Tuning a nanobody against an Actinomyces nucleotidyltransferase domain

The starting design is a nanobody that sits on a nucleotidyltransferase domain from Actinomyces mainly through CDR2, with help from CDR1, CDR3 and the framework. All structures and binding effects here come from computation, and none has been measured.

Target: MTTSATAPSEPVLGPLGLRLRSHRDEVRAYLTGFHMSNVRVFGSTSRGSDRETSDIDLLVQADRAPSLFTLARAERGLQTLLGAPVDIVPDDAIRPDLREQILSEAVPL

Starting nanobody: QVQLQESGGGLVQAGGSLRLSCAVSGIIFSSVRGYWYRQAPGKQRELVAIINRFYFEAYADSAKGRFTISRDNTKNTVYLQMDNLKPEDTAVYYCNAQLGLNSYWGQGTQVTVSS

The two are predicted to dock like this:
Amino acid sequence: MTTSATAPSEPVLGPLGLRLRSHRDEVRAYLTGFHMSNVRVFGSTSRGSDRETSDIDLLVQADRAPSLFTLARAERGLQTLLGAPVDIVPDDAIRPDLREQILSEAVPL
Amino acid sequence: QVQLQESGGGLVQAGGSLRLSCAVSGIIFSSVRGYWYRQAPGKQRELVAIINRFYFEAYADSAKGRFTISRDNTKNTVYLQMDNLKPEDTAVYYCNAQLGLNSYWGQGTQVTVSS
């Protein structure tokens, strides 16, 4: 008899990772209103090393380069929803020396 | 005991340059989001530029192509390089640092651009 419980499918999540997962549909829907899609998580939240005081780091695809005000509004709204600071990084705007690191740890929301 | 100390303001002729600095102490700087705001006489304070913990930068339309925000985590400092200054850029410039849900402000530095 083979069991379906094989290799772990996800890392152990920290408190913000769990909060983000529980709100995943709402986060996606909210960001759609800013023309942001393909939402991924990186940083400590993606690695399961986040703490209650950590930030939530999101990587997104944007249909057009977001204005300063669009970005600030999106981050502020997610901060209110999630109770934690949120950084949004468009995937075409990653600093070149950080790109490999960020993309390698990014996981789909 | 969080302290933000701005410097680099002053009087400059149109077309000139200034570099503003914001030294941040009393918090973990690598976790800080950096912002520059400005407030011209009789106007509301406006956001000019942001730089997040991953060095992503964004600018107001009025600043694009002329201003550059940057950070040096070894010096705990956020910068605003302002080039090709115009009289319309005359304002008090404020540094804002956000750590977690907390927001900290400097006292402002005056930038005056003469024609």

Numbering runs sequentially along each chain, with no antibody scheme. The binder's R33 and R53 face an acidic patch made of the target's D55, D57 and D87, and binder F54 lies alongside, against target F42. To one side, the binder's L47, I50, F56 and A58 cover a nonpolar stretch around target L68 and L71. In CDR3, Q98 and L101 meet the target's Q79. Each step modifies the current lead, initially this design, and is compared with it.

The first step is N52I/Y55L, both in CDR2, where N52 rests against target D87 and Y55 against target R95. The variant ranks far lower. It has no reliable predicted pose, so its contacts can't be read. Putting a greasy side chain beside a carboxylate may be costly, as may losing the ring beside the arginine, but the two effects can't be separated.

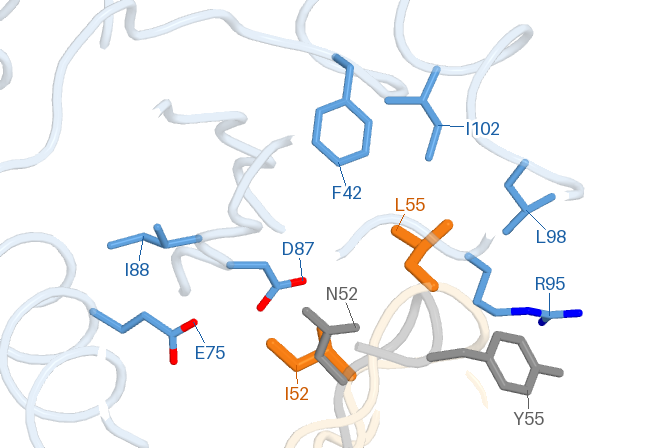
Y55L and N52I near target D87 and R95, with old side chains in gray, new ones in orange and target residues in blue. Throughout, dashed lines are the polar contacts of just the one model drawn; a bond that most other predictions lack is treated as absent in the text.

Next comes R33Y/N52V. In CDR1, R33 forms salt bridges with target D55 and D87, and N52 also touches D87. Again the result ranks far lower, with no trustworthy placement. Both replacements are uncharged and more hydrophobic, which plausibly suits an acidic surface poorly.

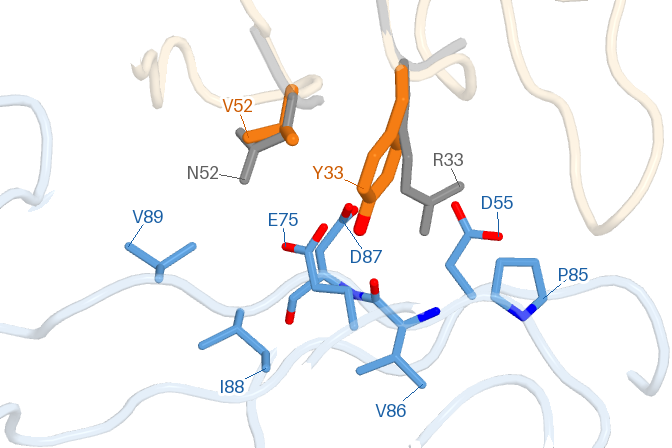
R33Y and N52V, laid onto the earlier design's pose, near target D55, P85 and D87.

R33W then changes that same salt-bridging arginine by itself. This also ranks far lower, and the model can't settle on a pose. So one change here is enough to do the damage, probably because tryptophan brings bulk without the positive charge that the target's aspartates favor.

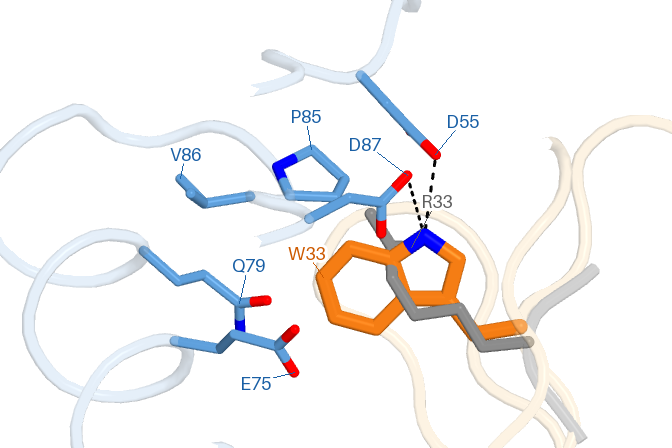
R33W with target D55, P85 and D87.

F54V/G100W alters CDR2 and CDR3 together. F54 lies against target F42 and D57, while G100 only grazes target D55 and P85. The pair lands far below the current lead, without a dependable pose. Valine may be too short to replace the ring, tryptophan may crowd a spot that held no side chain, or both.

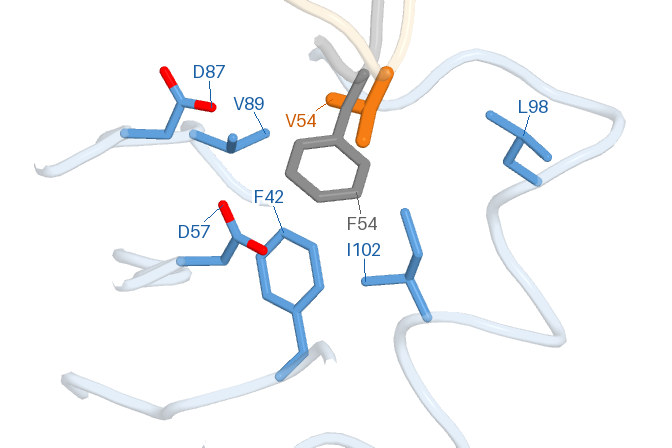
F54V with target F42, D57 and V89.

L101F changes the CDR3 leucine that covers target Q79, A84 and P85. The ranking stays about level, and the change isn't kept. Phenylalanine holds those contacts and adds target G83, and binder F54 picks up target V89. However, binder Q98 loses its hydrogen bond to target Q79, and binder N52 comes off target D87. The gains and losses seem to cancel.

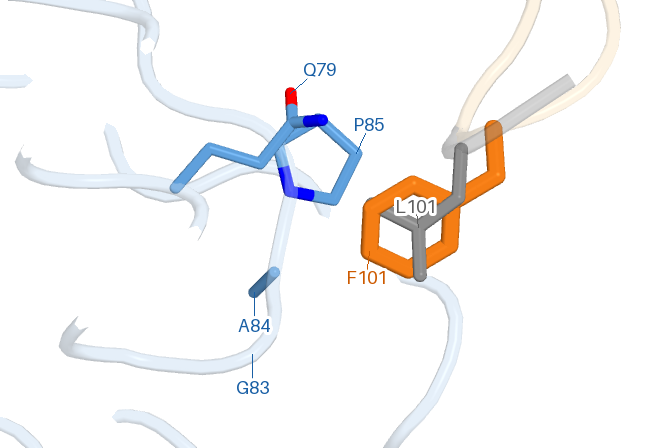
L101F beside target Q79, G83, A84 and P85.

Y55I replaces only the tyrosine lying against target R95. It ranks lower, and its placement is uncertain. An aromatic face can pair with an arginine through stacking or a cation-pi interaction, and my guess is that a branched aliphatic group makes a poor substitute.

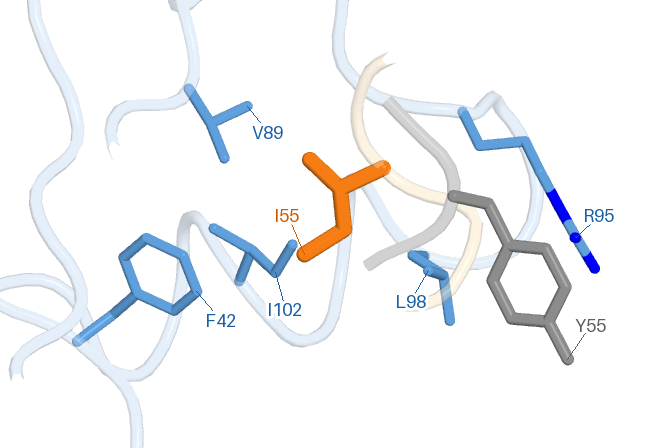
Y55I, laid onto the earlier design's pose, near target R95 and L98.

In S31G/F56P, the CDR1 serine hardly reaches target D55, whereas F56 in CDR2 is in contact with target L71, P90 and A93. This variant comes out lower too, with no clear pose. Losing the ring from a nonpolar patch is the obvious suspect, though glycine and proline can each disturb a loop and neither is tested alone.

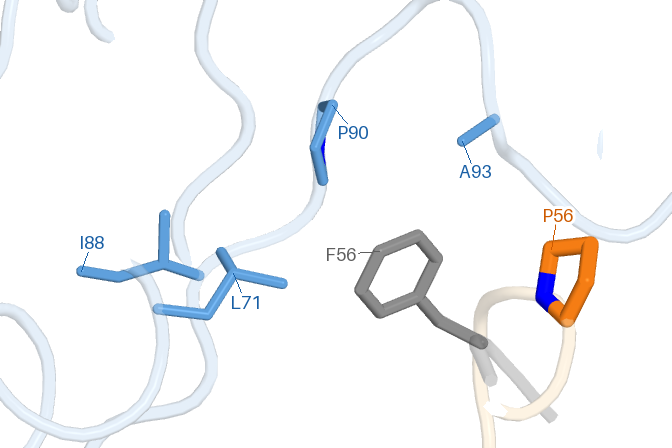
F56P with target L71, P90 and A93.

R33L/Y59E swaps the arginine paired with target D55 and D87, plus a CDR2 tyrosine that just brushes target L68. The design drops far down the ranking and yields no usable pose. Since R33W alone has a similar effect, losing the arginine could account for this, leaving the glutamate's role unknown.

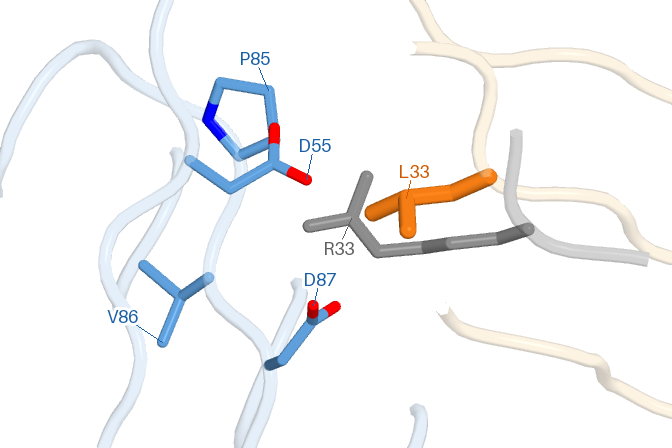
R33L near target D55 and D87.

Y55R returns to the tyrosine beside target R95. The variant ranks lower, and no convincing pose emerges. Charge repulsion between the arginines is possible, but neutral isoleucine also falls short here, so the simpler shared explanation is loss of the tyrosine ring.

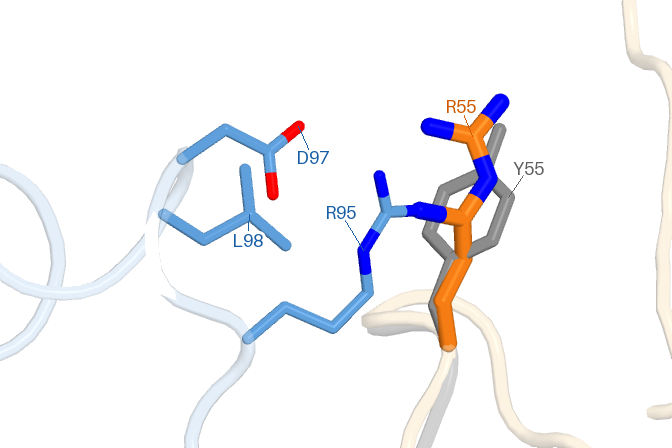
Y55R near target R95, D97 and L98.

With R33Q/A58S, the arginine at target D55 and D87 becomes glutamine, and the CDR2 alanine touching target L68 becomes serine. The combination ranks far lower and can't be placed reliably. Glutamine can donate hydrogen bonds but has no charge, which fits the idea that polarity alone isn't enough at position 33. The serine's effect is unresolved.

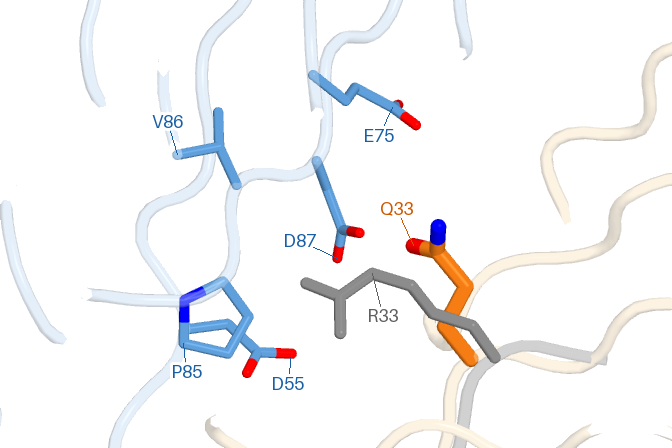
R33Q near target D55, P85 and D87.

Y55R/G100P repeats the change beside target R95 and adds a proline at the glycine that skims target D55 and P85. Together they rank far lower, again without a credible pose. The drop is larger than for Y55R alone, suggesting that proline adds a penalty, perhaps by restricting the CDR3 backbone.

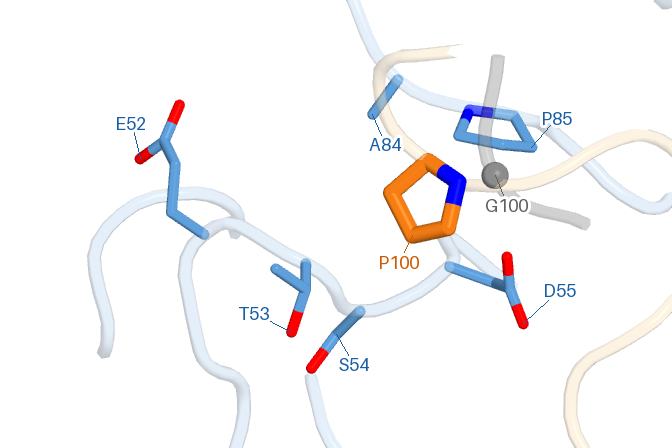
G100P near target T53, D55 and P85.

F54M/L101M puts methionine in place of the ring against target F42 and D57, and of the leucine against target Q79, A84 and P85. It ranks lower. M54 keeps F42 and reaches V89 but lets go of D57. M101 retains the leucine's contacts, yet binder Q98 loses its hydrogen bond to target Q79. L101F loses that bond with little net effect, so I suspect the missing ring at 54, though this step doesn't isolate it.

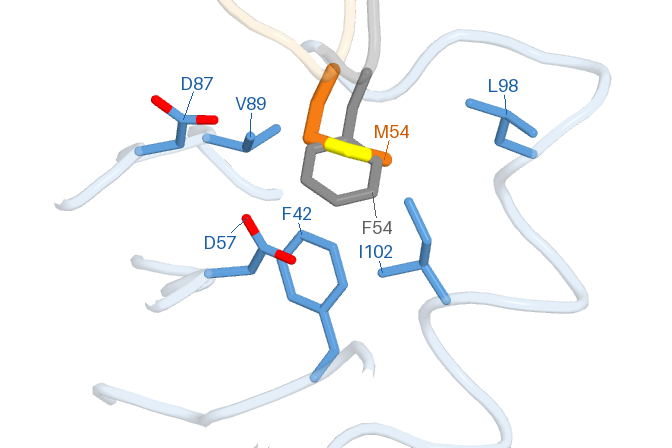
F54M with target F42, D57 and V89.

G100S gives a small side chain to the glycine at the fringe of target D55 and P85. The ranking is essentially unchanged, so the starting design remains the current lead. Serine makes only glancing contact with those residues and target T53. There seems to be room for it, but little for it to hold.

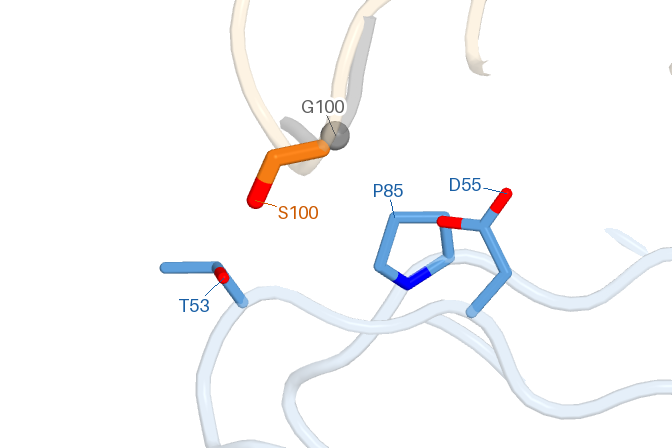
G100S with target T53, D55 and P85.

R53K/Y59H changes two CDR2 residues: the arginine that forms salt bridges with target D55, D57 and D87, and the tyrosine at the edge of target L68. This pair ranks higher and becomes the current lead. K53 keeps those salt bridges and now rests against D87 in place of D55, while H59 stays marginal. Binder F54 gains target D87 and V89, binder F56 gains target P66, and binder R33 stops packing against D87. Lysine's smaller tip may let CDR2 settle closer while preserving the charge, but the histidine could also contribute.

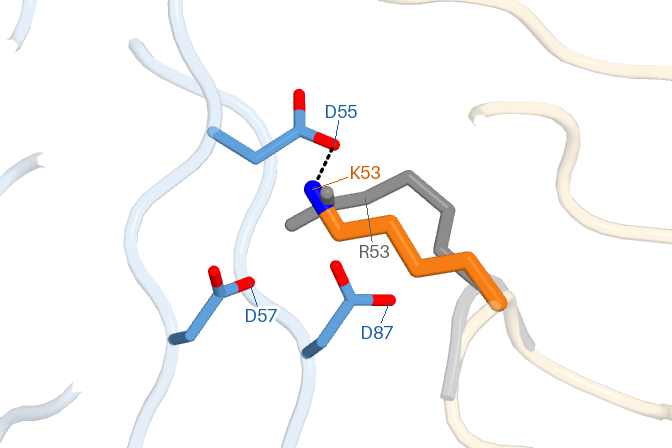
R53K with target D55, D57 and D87.

On that background comes I50M/K53Y. I50 in CDR2 now touches target L68 and A72, and K53 pairs with the aspartate patch. The variant ranks lower. M50 still covers L68, trading A72 for L71, but Y53 finds no stable partner, and the contacts just gained by binder F54 and F56 disappear. Removing the positive charge is the likelier cause, although methionine's share is unknown.

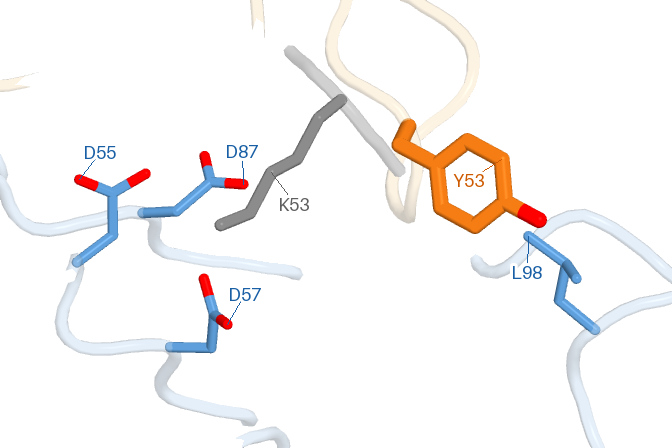
K53Y near target D55, D57 and D87.

F54P replaces the ring that now contacts target F42, D57, D87 and V89. The result ranks far lower. Proline scarcely reaches D87 and V89, and the whole pose shifts. Binder K53 leaves target D55 and D57, picking up E75 and the backbone of I88, while binder L47 slides from target L68 to F69. The ring apparently helps hold the nanobody in register, and proline may distort the loop as well.

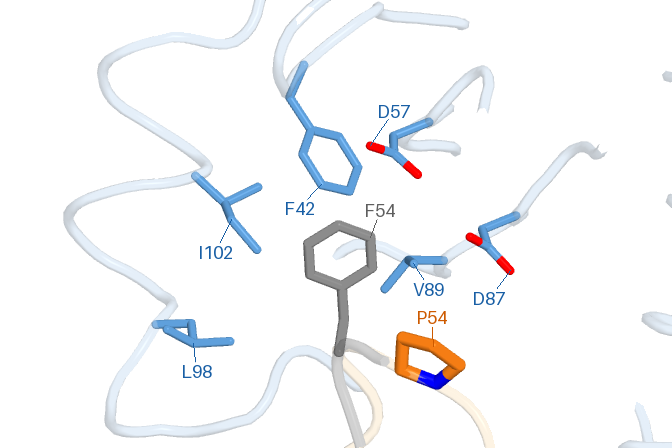
F54P with target F42, D57, D87 and V89.

F54W changes the same ring, again starting from its contacts with target F42, D57, D87 and V89. This one ranks far higher and takes over as the current lead. Tryptophan keeps all of them, extends to target I102 and forms a hydrogen bond to D57. The site mixes nonpolar walls with a carboxylate, so an indole likely suits it twice over: a broader face for packing and an NH that phenylalanine lacks. That also fits the lower rankings of the variants with valine, methionine or proline here.

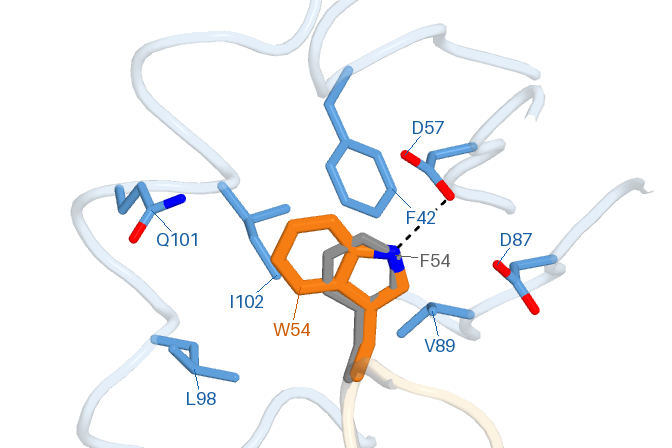
F54W with target F42, D57, V89 and I102.

F56Y/A58N builds on that lead. F56 sits against target P66, L71, P90 and A93, and A58 touches target L68. The new design ranks higher, and both changes are kept. Y56 trades P66 for V89 and holds the rest. N58 forms hydrogen bonds to the backbone of target P66 and L68 while lying against L68 and L71, and binder W54 adds target G43. The amide probably satisfies backbone groups that alanine can't, but the credit belongs to the pair.

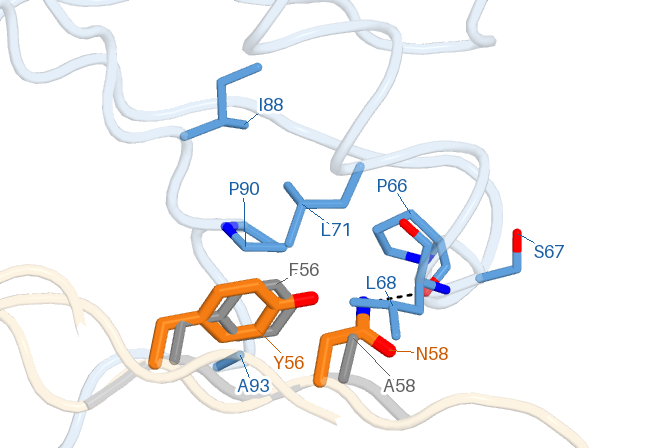
F56Y and A58N with target P66, L68, L71, P90 and A93.

That design is the best overall. It carries R53K/F54W/F56Y/A58N/Y59H, all in CDR2, ranks far higher than the start and has a confidently predicted interface.

Final nanobody: QVQLQESGGGLVQAGGSLRLSCAVSGIIFSSVRGYWYRQAPGKQRELVAIINKWYYENHADSAKGRFTISRDNTKNTVYLQMDNLKPEDTAVYYCNAQLGLNSYWGQGTQVTVSS

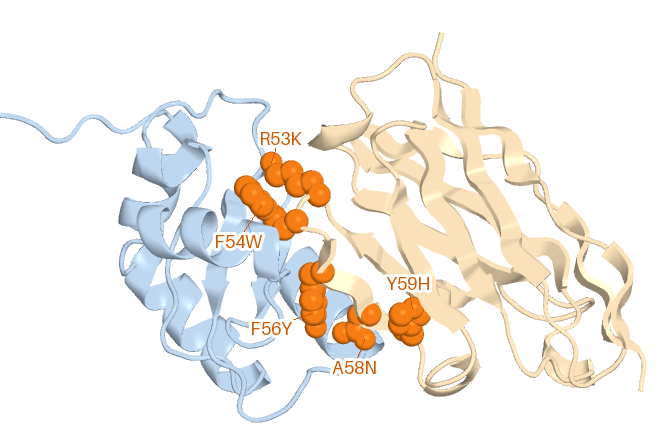
The final complex, with the target in pale blue, the binder in pale orange and the side chains that differ from the start as orange spheres.

For this target, the predictions favor positive charge facing the acidic patch, with aromatic rings beside it. In the final model, binder R33 pairs with target D87, and binder K53 with target D55 and D57. Position 54 gives the clearest gain in predicted binding, with a tryptophan that reaches target F42, V89 and I102 and hydrogen bonds to D57. The models also prefer tyrosine at 55 against target R95 and a ring at 56 over target L71, P90 and A93. Around target L68, they favor nonpolar cover from binder L47 and I50, plus an asparagine at 58 that can reach the backbone, though that residue is only tested together with Y56.

CDR3 looks more peripheral: binder Q98 and L101 hold the area around target Q79, and neither serine at 100 nor phenylalanine at 101 shifts the ranking appreciably. The predictions argue against uncharged residues at binder positions 33 and 53, and against giving up the rings at 54 and 55. With less certainty, because these changes only appear in pairs, they also disfavor hydrophobic replacements for N52, proline at 56, and proline or tryptophan at 100.